# Mutations in a minibinder against a Microcystis DUF3368 domain-containing protein

An arginine stands at the rim of a largely hydrophobic site on the target, a DUF3368 domain-containing protein from Microcystis. A helical minibinder of 71 residues is modelled against this site. All structures and binding outcomes described here come from prediction, and none from measurement.

Target sequence: MIVVSDTSPINYLLLINQIDLLPRLFQQIIVPDVVRDEMVDPSAPLVLQQWIANPPPWFTVQTVSVVDETLDALDPGEQAAISLAQTLPADLLIIDERLGHHDSPSSDAHFWHPGFHGVA

Starting binder sequence: MEEKIKQIEALLNKLENSSSKEARETARETREIFPEVMPAFKEHPDLSEHQKDTILGTILARLRYIEKQIN

Here is the predicted structure of the unmutated complex.
């Protein structure tokens, strides 16, 4: 099972000290390089910066070589995560609704199937 | 908030009664995880309802994935 995540679900799980939920549910998590860069940024929450400094073996970073330009309105992290999920393809995409409003279709943790494109 | 909890509980009941071994194992693992999450929410009153919903949605996404596989 191939699962892609953006920054926010990881951040929230770290805040409640429940990050081990991810390997227990999904076995491994992949994030794009853009998302990793958000985690190492000095403005990121300290718990996130400290965690990414020694990533667990179930956490993988991959470079996004093809970015879906139709997603230009999304946060760079979400754009990269969706593009990576399309490229692999991923079985699931876990993203945060904070960036698109509370009721945005891209705002819930979603399952992702090949060919799904969350434009609306 | 309470709707995702209800959906998780309903899916757990469905999956643990499935003829699929993978579905039953997934439900078993999730039943060990889920009771850890709710107390963690109470210990962190600074979490928004949105953040809680995203965490619950993460659990729900796993359960919906296996439900689709067993159809």
């Amino acid at each position: 099972m191939i699962v892609v995540s953006d920054t926010s679900p990881i951040n929230y799980l770290l805040l409640i000290n429940q990050i081990d939920l991810l390997p227990r549910l999904f076995q491994q998590i992949i994030v794009p390089d853009v998302v990793r860069d958000e985690m190492v940024d000095p403005s990121a929450p300290l718990v996130l910066q400290q965690w990414i400094a020694n990533p667990p073996p179930w956490f993988t970073v991959q470079t996004v070589s093809v970015v879906d330009e139709t997603l230009d309105a999304l946060d760079p992290g979400e754009q990269a995560a969706i593009s990576l999920a399309q490229t692999l393809p991923a079985d699931l995409l876990i993203i945060d609704e904070r960036l698109g409003h509370h009721d945005s279709p891209s705002s819930d943790a979603h399952f992702w199937h090949p060919g799904f494109h969350g434009v609306a | 908030m309470e709707e995702k909890i209800k959906q998780i509980e309903a899916l757990l009941n469905k999956l643990e009664n499935s003829s699929s071994k993978e579905a039953r194992e997934t439900a078993r693992e999730t039943r060990e995880i889920f009771p850890e999450v709710m107390p963690a929410f109470k210990e962190h009153p600074d979490l928004s309802e949105h953040q809680k919903d995203t965490i619950l949605g993460t659990i729900l996404a796993r359960l919906r994935y296996i439900e689709k596989q067993i159809n």

The arginine, target R24, pairs with E29 and E36 on binder helix 2. Binder helix 3 runs across target Y12, L21, L25 and F26 toward D91 and L92. Each mutant is built on, and compared with, the best design so far, called the incumbent.

## A61E and Y65K

In helix 3, A61 grazes target L92, A109 and H110, while Y65 rests on M1, D91 and L92 and hydrogen-bonds to D91. A61E with Y65K is predicted to make the binder looser than the incumbent. E61 reaches target P114, and K65 forms a salt bridge with D91 but leaves L92. The new ion pair may not repay the lost aromatic packing.

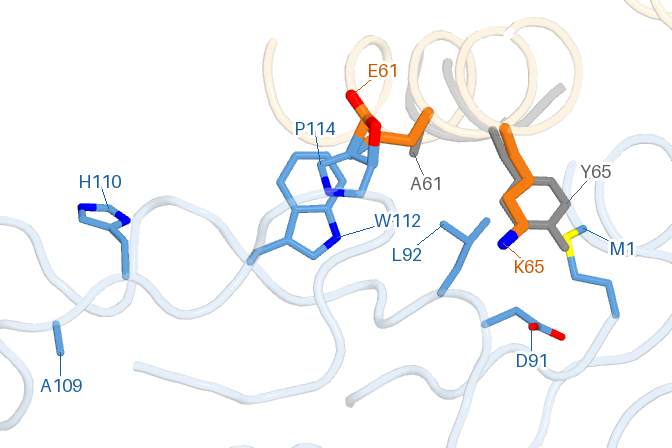
Y65K and A61E near target M1, D91, L92 and P114, with old side chains gray, new ones orange and target residues blue. These views use one predicted model apiece and draw its polar contacts as dashes; the text follows the consensus of the predictions, so the two can differ.

## Q51W and A61D

Q51, early in helix 3, lies against target Y12, and A61 sits at the edge of L92. Computationally, the binder carrying Q51W and A61D binds unfavorably compared with the incumbent. W51 spreads over target S8, P9, Y12 and D96, and D61 meets H113 and P114. The pose shifts, and binder T54 loses its packing and its hydrogen bond to target D96, perhaps crowded out by the indole.

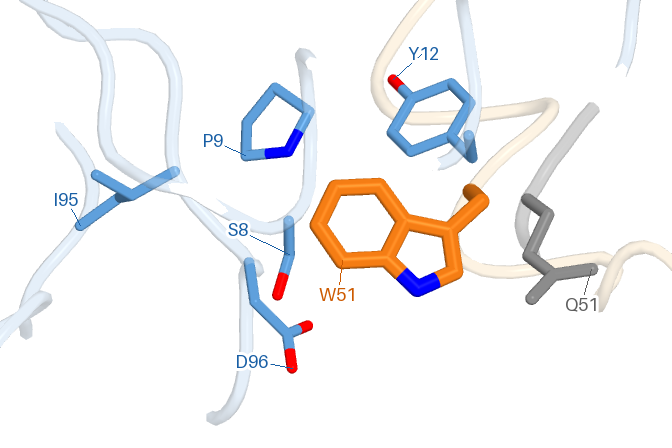
Q51W beside target S8, P9, Y12 and D96.

## I33D and Q51L

I33 in helix 2 nestles against target L21, R24 and L25, and Q51 contacts Y12. After I33D and Q51L, the binder is expected to bind far more loosely. It cannot be placed reliably, so its new contacts are unknown. Burying a carboxylate among leucines is a plausible cost, although Q51L may contribute.

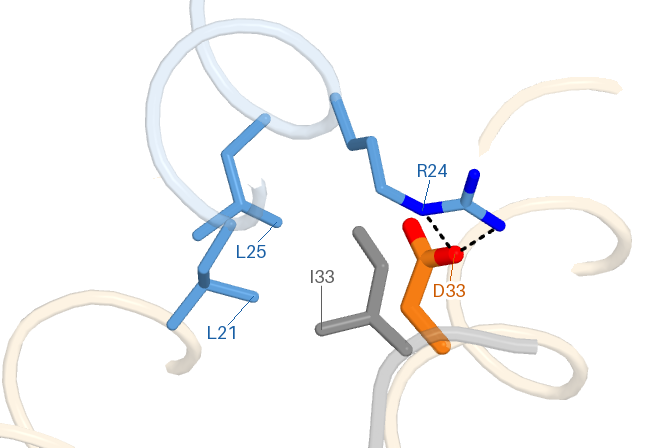
I33D with target L21, R24 and L25.

## I59L and Y65R

I59 in helix 3 touches target L21, and Y65 covers M1, D91 and L92. With I59L and Y65R included, the binder is expected to underperform the incumbent. L59 moves to target L25, and R65 pairs with D91 but leaves M1. In the shifted pose, binder E29 loses target R24 and binder T58 loses I94, which may outweigh the new salt bridge.

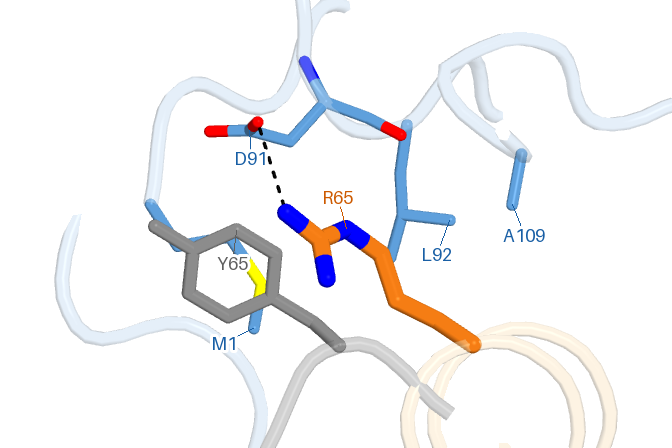
Y65R beside target M1, D91 and L92.

## G57W and R62V

In helix 3, G57 skims target A109, while R62 lies across M1, L25 and F26 and hydrogen-bonds to the L25 backbone. The predicted effect of G57W and R62V is a much looser hold on the target. W57 finds no lasting partner, and V62 keeps only target L25 and F26. Valine's short reach and lack of a side-chain donor probably matter, though the added tryptophan could also be costly.

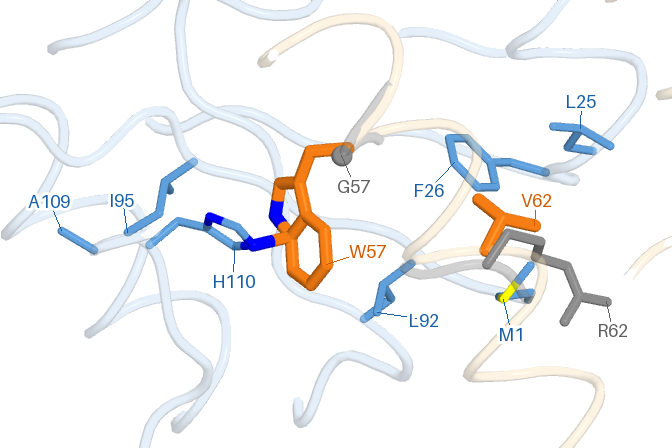
R62V and G57W near target M1, L25, F26 and A109.

## E36M and K68P

E36 forms a salt bridge with target R24, and K68, late in helix 3, leans on target F111. Set against the incumbent, the E36M/K68P mutant is predicted to be an equivalent binder. M36 settles on target Q18, and P68 makes no consistent contact. Binder E32 takes up R24, apparently compensating for E36. Neither mutation is kept.

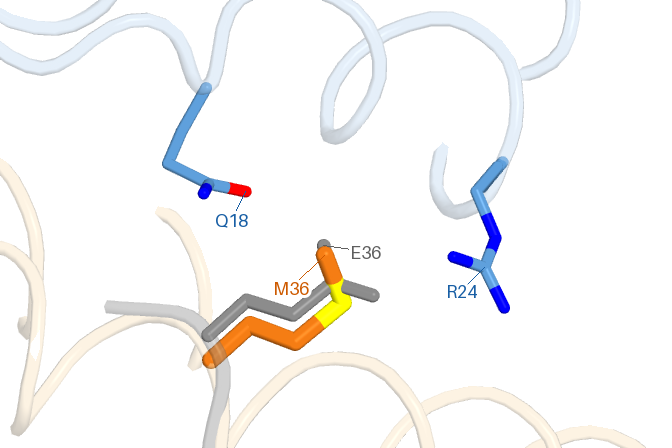
E36M with target Q18 and R24.

## E36I and A40L

Along helix 2, E36 pairs with target R24 and A40 touches I16. E36I with A40L is predicted to leave the binder neither tighter nor looser than the incumbent. I36 brushes target Q18, L40 contacts I16 and Q18, and binder E32 again engages R24. This edge seems to tolerate larger hydrophobic groups without rewarding them, and the incumbent stays.

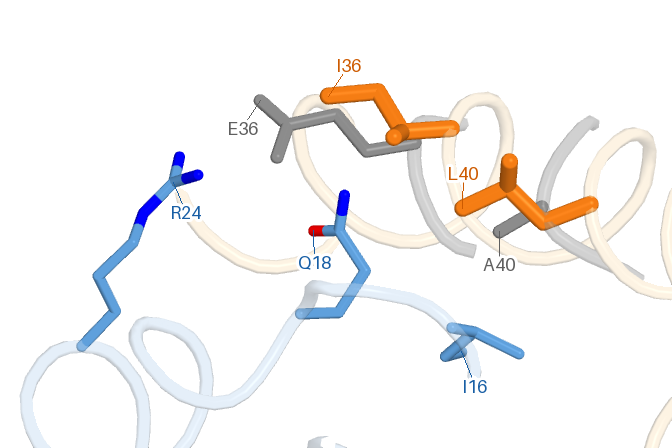
A40L and E36I near target I16, Q18 and R24.

## L47Y and R64K

L47, in the loop before helix 3, rests on target I16, and R64 makes glancing contact with F111. In the computed comparison, the binder carrying L47Y and R64K binds less well than the incumbent. Y47 keeps target I16 and adds L15 and a hydrogen bond to the Y12 backbone, while binder E29 loses target R24. The local contacts do not explain the decline.

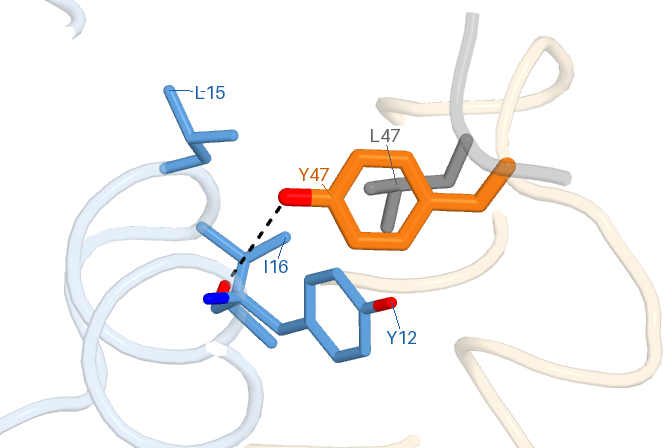
L47Y beside target Y12, L15 and I16.

## D53Q and R62W

D53 in helix 3 sits near the like charge of target D108, and R62 bonds to the L25 backbone. After D53Q and R62W, the binder is predicted to bind more loosely. Q53 contacts target E97, and W62 still covers M1, L25 and F26 but lacks the hydrogen bond. Losing arginine's polar tip may outweigh any relief of repulsion at position 53.

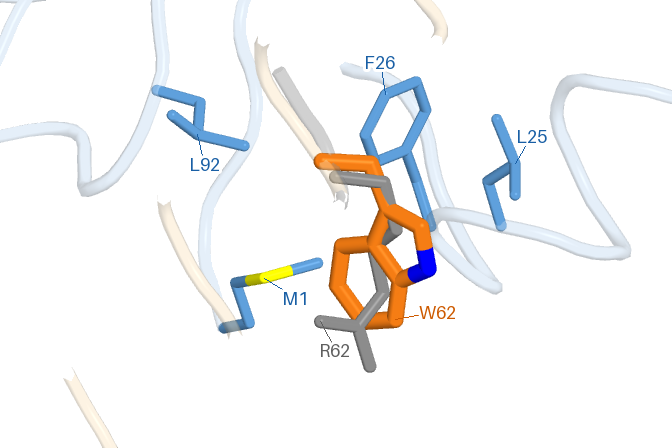
R62W with target M1, L25 and F26.

## D53N and K68R

Binder D53 again starts near target D108, and K68 against F111. With D53N and K68R in place, the binder is expected to outbind the incumbent, and both mutations are carried forward. N53 contacts target E97, while R68 only brushes L92 and H117. Target E97 also gains a salt bridge from binder K4 and a backbone hydrogen bond from T54, although binder E29 releases R24. Removing a negative charge from acidic surroundings is the likelier cause, but neither mutation is tested alone.

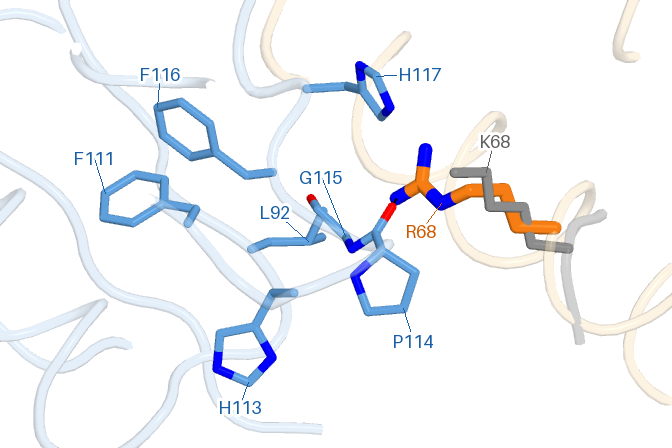
K68R near target L92, F111, P114 and H117.

## A40S and T58N

A40 touches target I16, and T58, midway along helix 3, sits against F26 and I94. The modelled effect of A40S and T58N is a looser hold than the new incumbent's. S40 adds a hydrogen bond to target Q18, but N58 loses I94 and the pose shifts. An amide probably suits this nonpolar surface less well than methyl-bearing threonine.

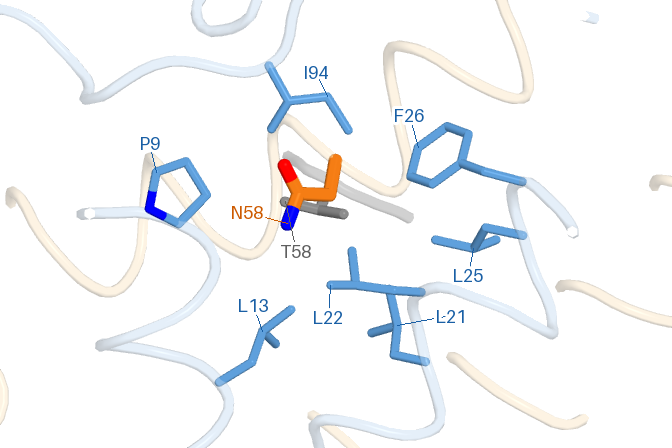
T58N among target L21, L22, F26 and I94.

## K4W and R62Q

K4 in helix 1 pairs with target E97, and R62 spans M1, L25 and F26. Against the incumbent, the K4W/R62Q mutant is a weaker predicted binder. W4 gives up the salt bridge and merely grazes target H110. Q62 retains the bond to the target L25 backbone but loses M1. Lost charge at either position, or glutamine's shorter reach, could be responsible.

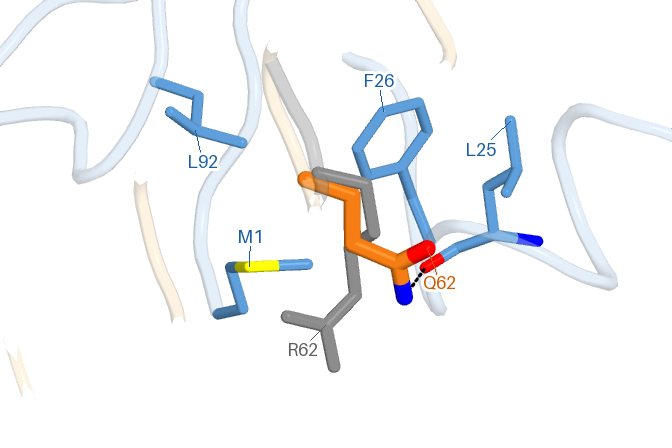
R62Q beside target M1, L25 and F26.

## E36D and R62F

E36 pairs with target R24, and R62 donates a hydrogen bond to the L25 backbone. E36D with R62F is expected to yield a looser binder than the incumbent. D36 preserves the salt bridge, and F62 preserves the packing against target M1, L25 and F26 without the hydrogen bond. As with tryptophan, an aromatic ring appears an incomplete substitute for a charged donor.

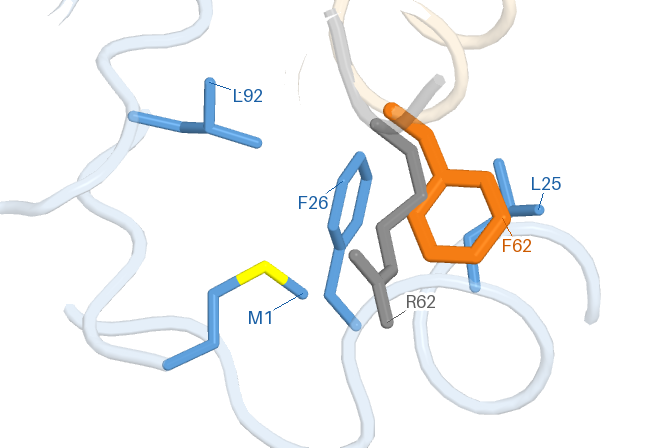
R62F with target M1, L25 and F26.

## I59V and R68F

I59 contacts target L21, and R68 lies at the fringe of L92 and H117. Computationally, the binder carrying I59V and R68F binds comparably to the incumbent. V59 just reaches target L21 and L25, F68 has no stable partner, and binder Y65 regains its hydrogen bond to target D91. Arginine at 68 thus seems dispensable, and a smaller residue at 59 tolerable. Neither mutation is retained.

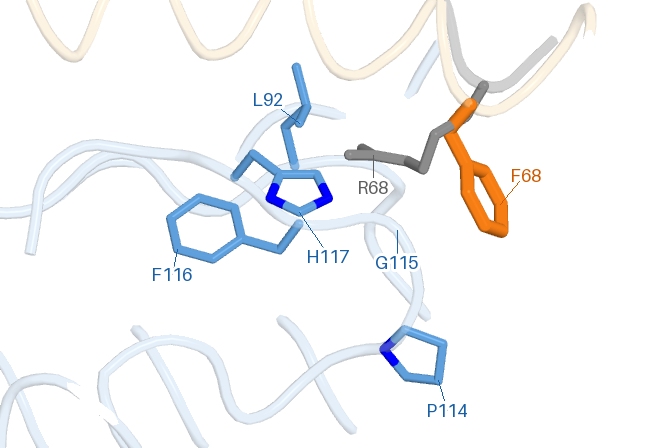
R68F near target L92, P114 and H117.

## K4R and I55L

K4 pairs with target E97, while I55 in helix 3 fits against Y12, L13 and I16. After K4R and I55L, the binder is predicted to bind much more loosely. R4 keeps the salt bridge, but L55 loses target I16. Binder N53, T54 and I59 also part from target E97, P9 and L21, respectively. These losses suggest that isoleucine's branching helps seat the helix in a way its isomer cannot.

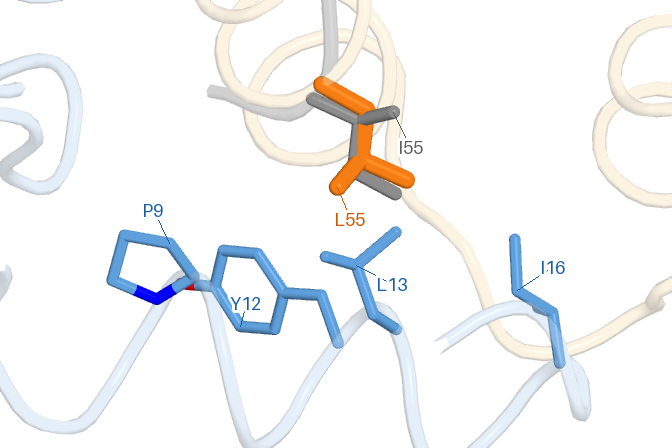
I55L among target P9, Y12, L13 and I16.

## T58S and L60N

T58 rests on target F26 and I94, whereas binder L60 has no regular contact with the target. With T58S and L60N included, the binder is predicted to fall short of the incumbent. S58 keeps target I94 but loses F26, and N60 stays off the interface. The missing methyl may weaken packing, and asparagine at 60 may unsettle the binder's own helix.

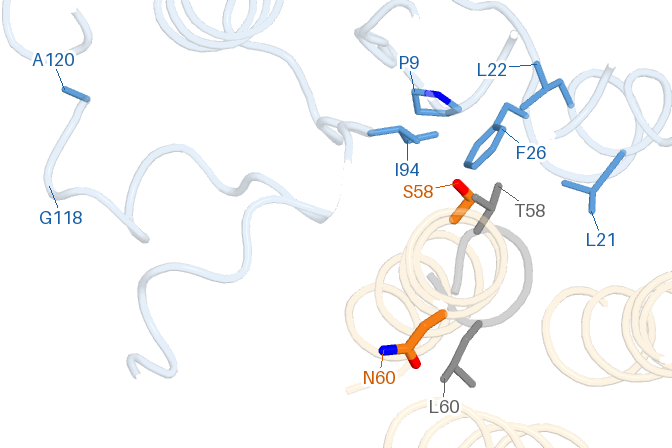
T58S and L60N with target L21, L22, F26 and I94.

## I55P and L60P

I55 contacts target Y12, L13 and I16, while L60, further along helix 3, lacks a steady partner. The computed effect of I55P and L60P is a far looser hold. P55 loses target I16, as does binder A40, and binder I33 leaves target L21 and L25 despite new helix 2 contacts with Q18. Prolines interrupt backbone hydrogen bonding and probably distort helix 3.

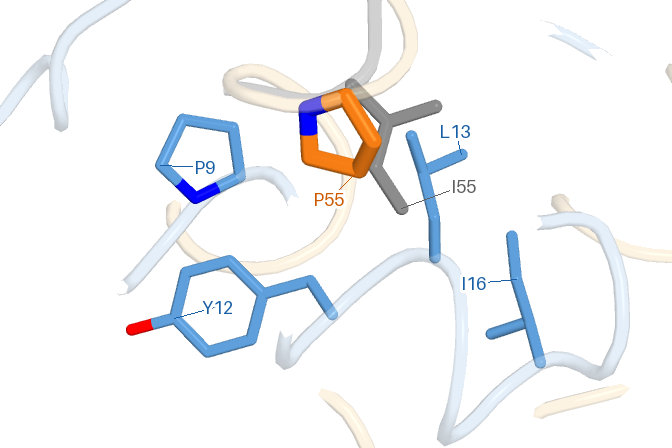
I55P beside target P9, Y12, L13 and I16.

## Q51M and I59Y

Q51 lies on target Y12, and I59 on L21. Compared with the incumbent, the Q51M/I59Y mutant is modelled as a weaker binder. Both new side chains keep these partners, but binder H50 and T54 lose their hydrogen bonds to target D96, with H50 turning to Y12. Either mutation could be disturbing this polar cluster.

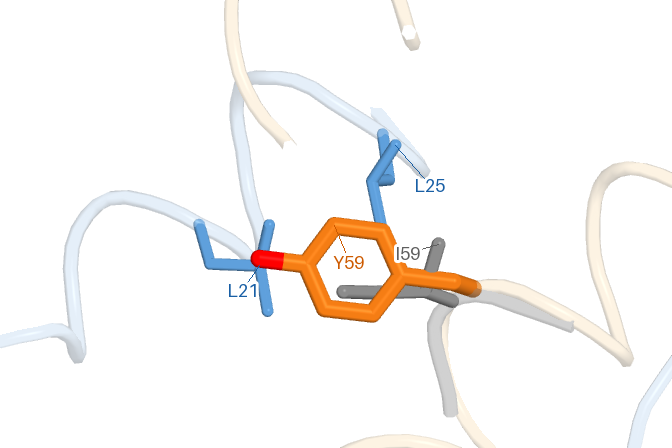
I59Y with target L21 and L25.

## A61T and R62K

A61 lightly contacts target L92 and G118, and R62 covers M1, L25 and F26 while bonding to the L25 backbone. A61T with R62K is predicted to make the binder tighter than the incumbent, and both mutations are kept. T61 settles against target L92, K62 preserves arginine's packing and hydrogen bond, and binder E29 and E32 gain salt bridges with target R24. Added packing beside an intact charged donor may explain the gain, which cannot be assigned to either mutation alone.

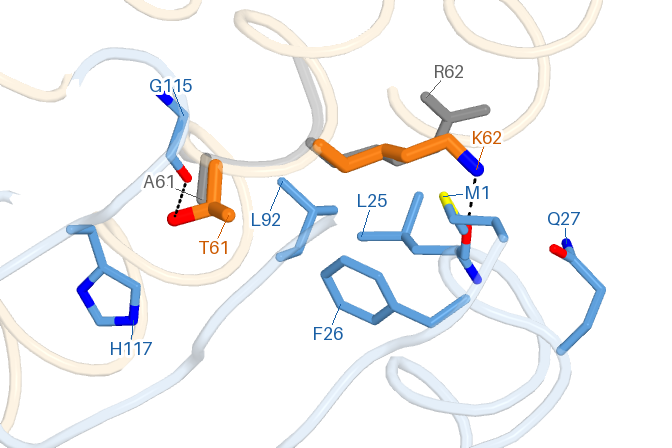
R62K and A61T near target M1, L25, F26 and L92.

## The design carrying D53N, A61T, R62K and K68R

The best design overall combines these four mutations. It is predicted to bind far better than the starting design, and its interface is modelled with confidence.

Final binder sequence: MEEKIKQIEALLNKLENSSSKEARETARETREIFPEVMPAFKEHPDLSEHQKNTILGTILTKLRYIERQIN

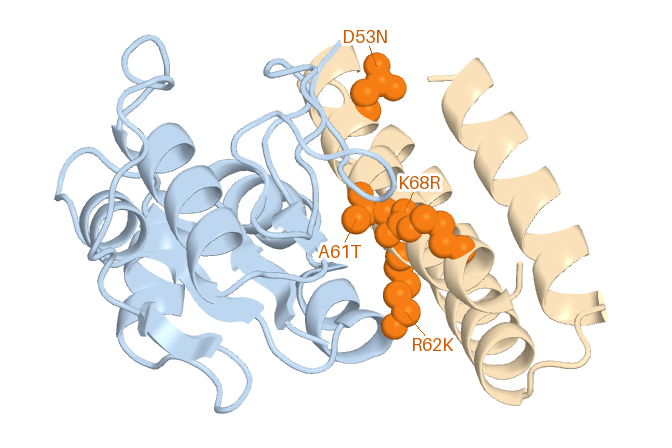
The whole final complex, with the target pale blue, the binder pale orange and the side chains changed by D53N, A61T, R62K and K68R as orange spheres.

## What the predictions favor

Because the mutations come in pairs, preferences at single positions are inferences. The predictions favor a closely fitted nonpolar center, with binder I33 on target L21 and L25, I55 on Y12, L13 and I16, and T58 on F26 and I94. Binder position 62 suits a long, positive side chain that covers target M1, L25 and F26 and bonds to the L25 backbone. Lysine there fares best, alongside threonine at 61 and tyrosine at 65.

Around this center, the models favor helix 2 glutamates facing target R24, a neutral residue at binder 53, and binder K4 near target E97. They also favor retaining binder Q51 on target Y12, with H50 and T54 bonded to D96. Binder positions 36 and 68 appear comparatively permissive.

The predictions disfavor acids at binder 33 or 61, prolines in the middle of helix 3, leucine at 55, and serine or asparagine at 58. They likewise weigh against uncharged residues at 62, basic residues at 65, and tyrosine at 47 or 59, even where a substitution adds a local contact.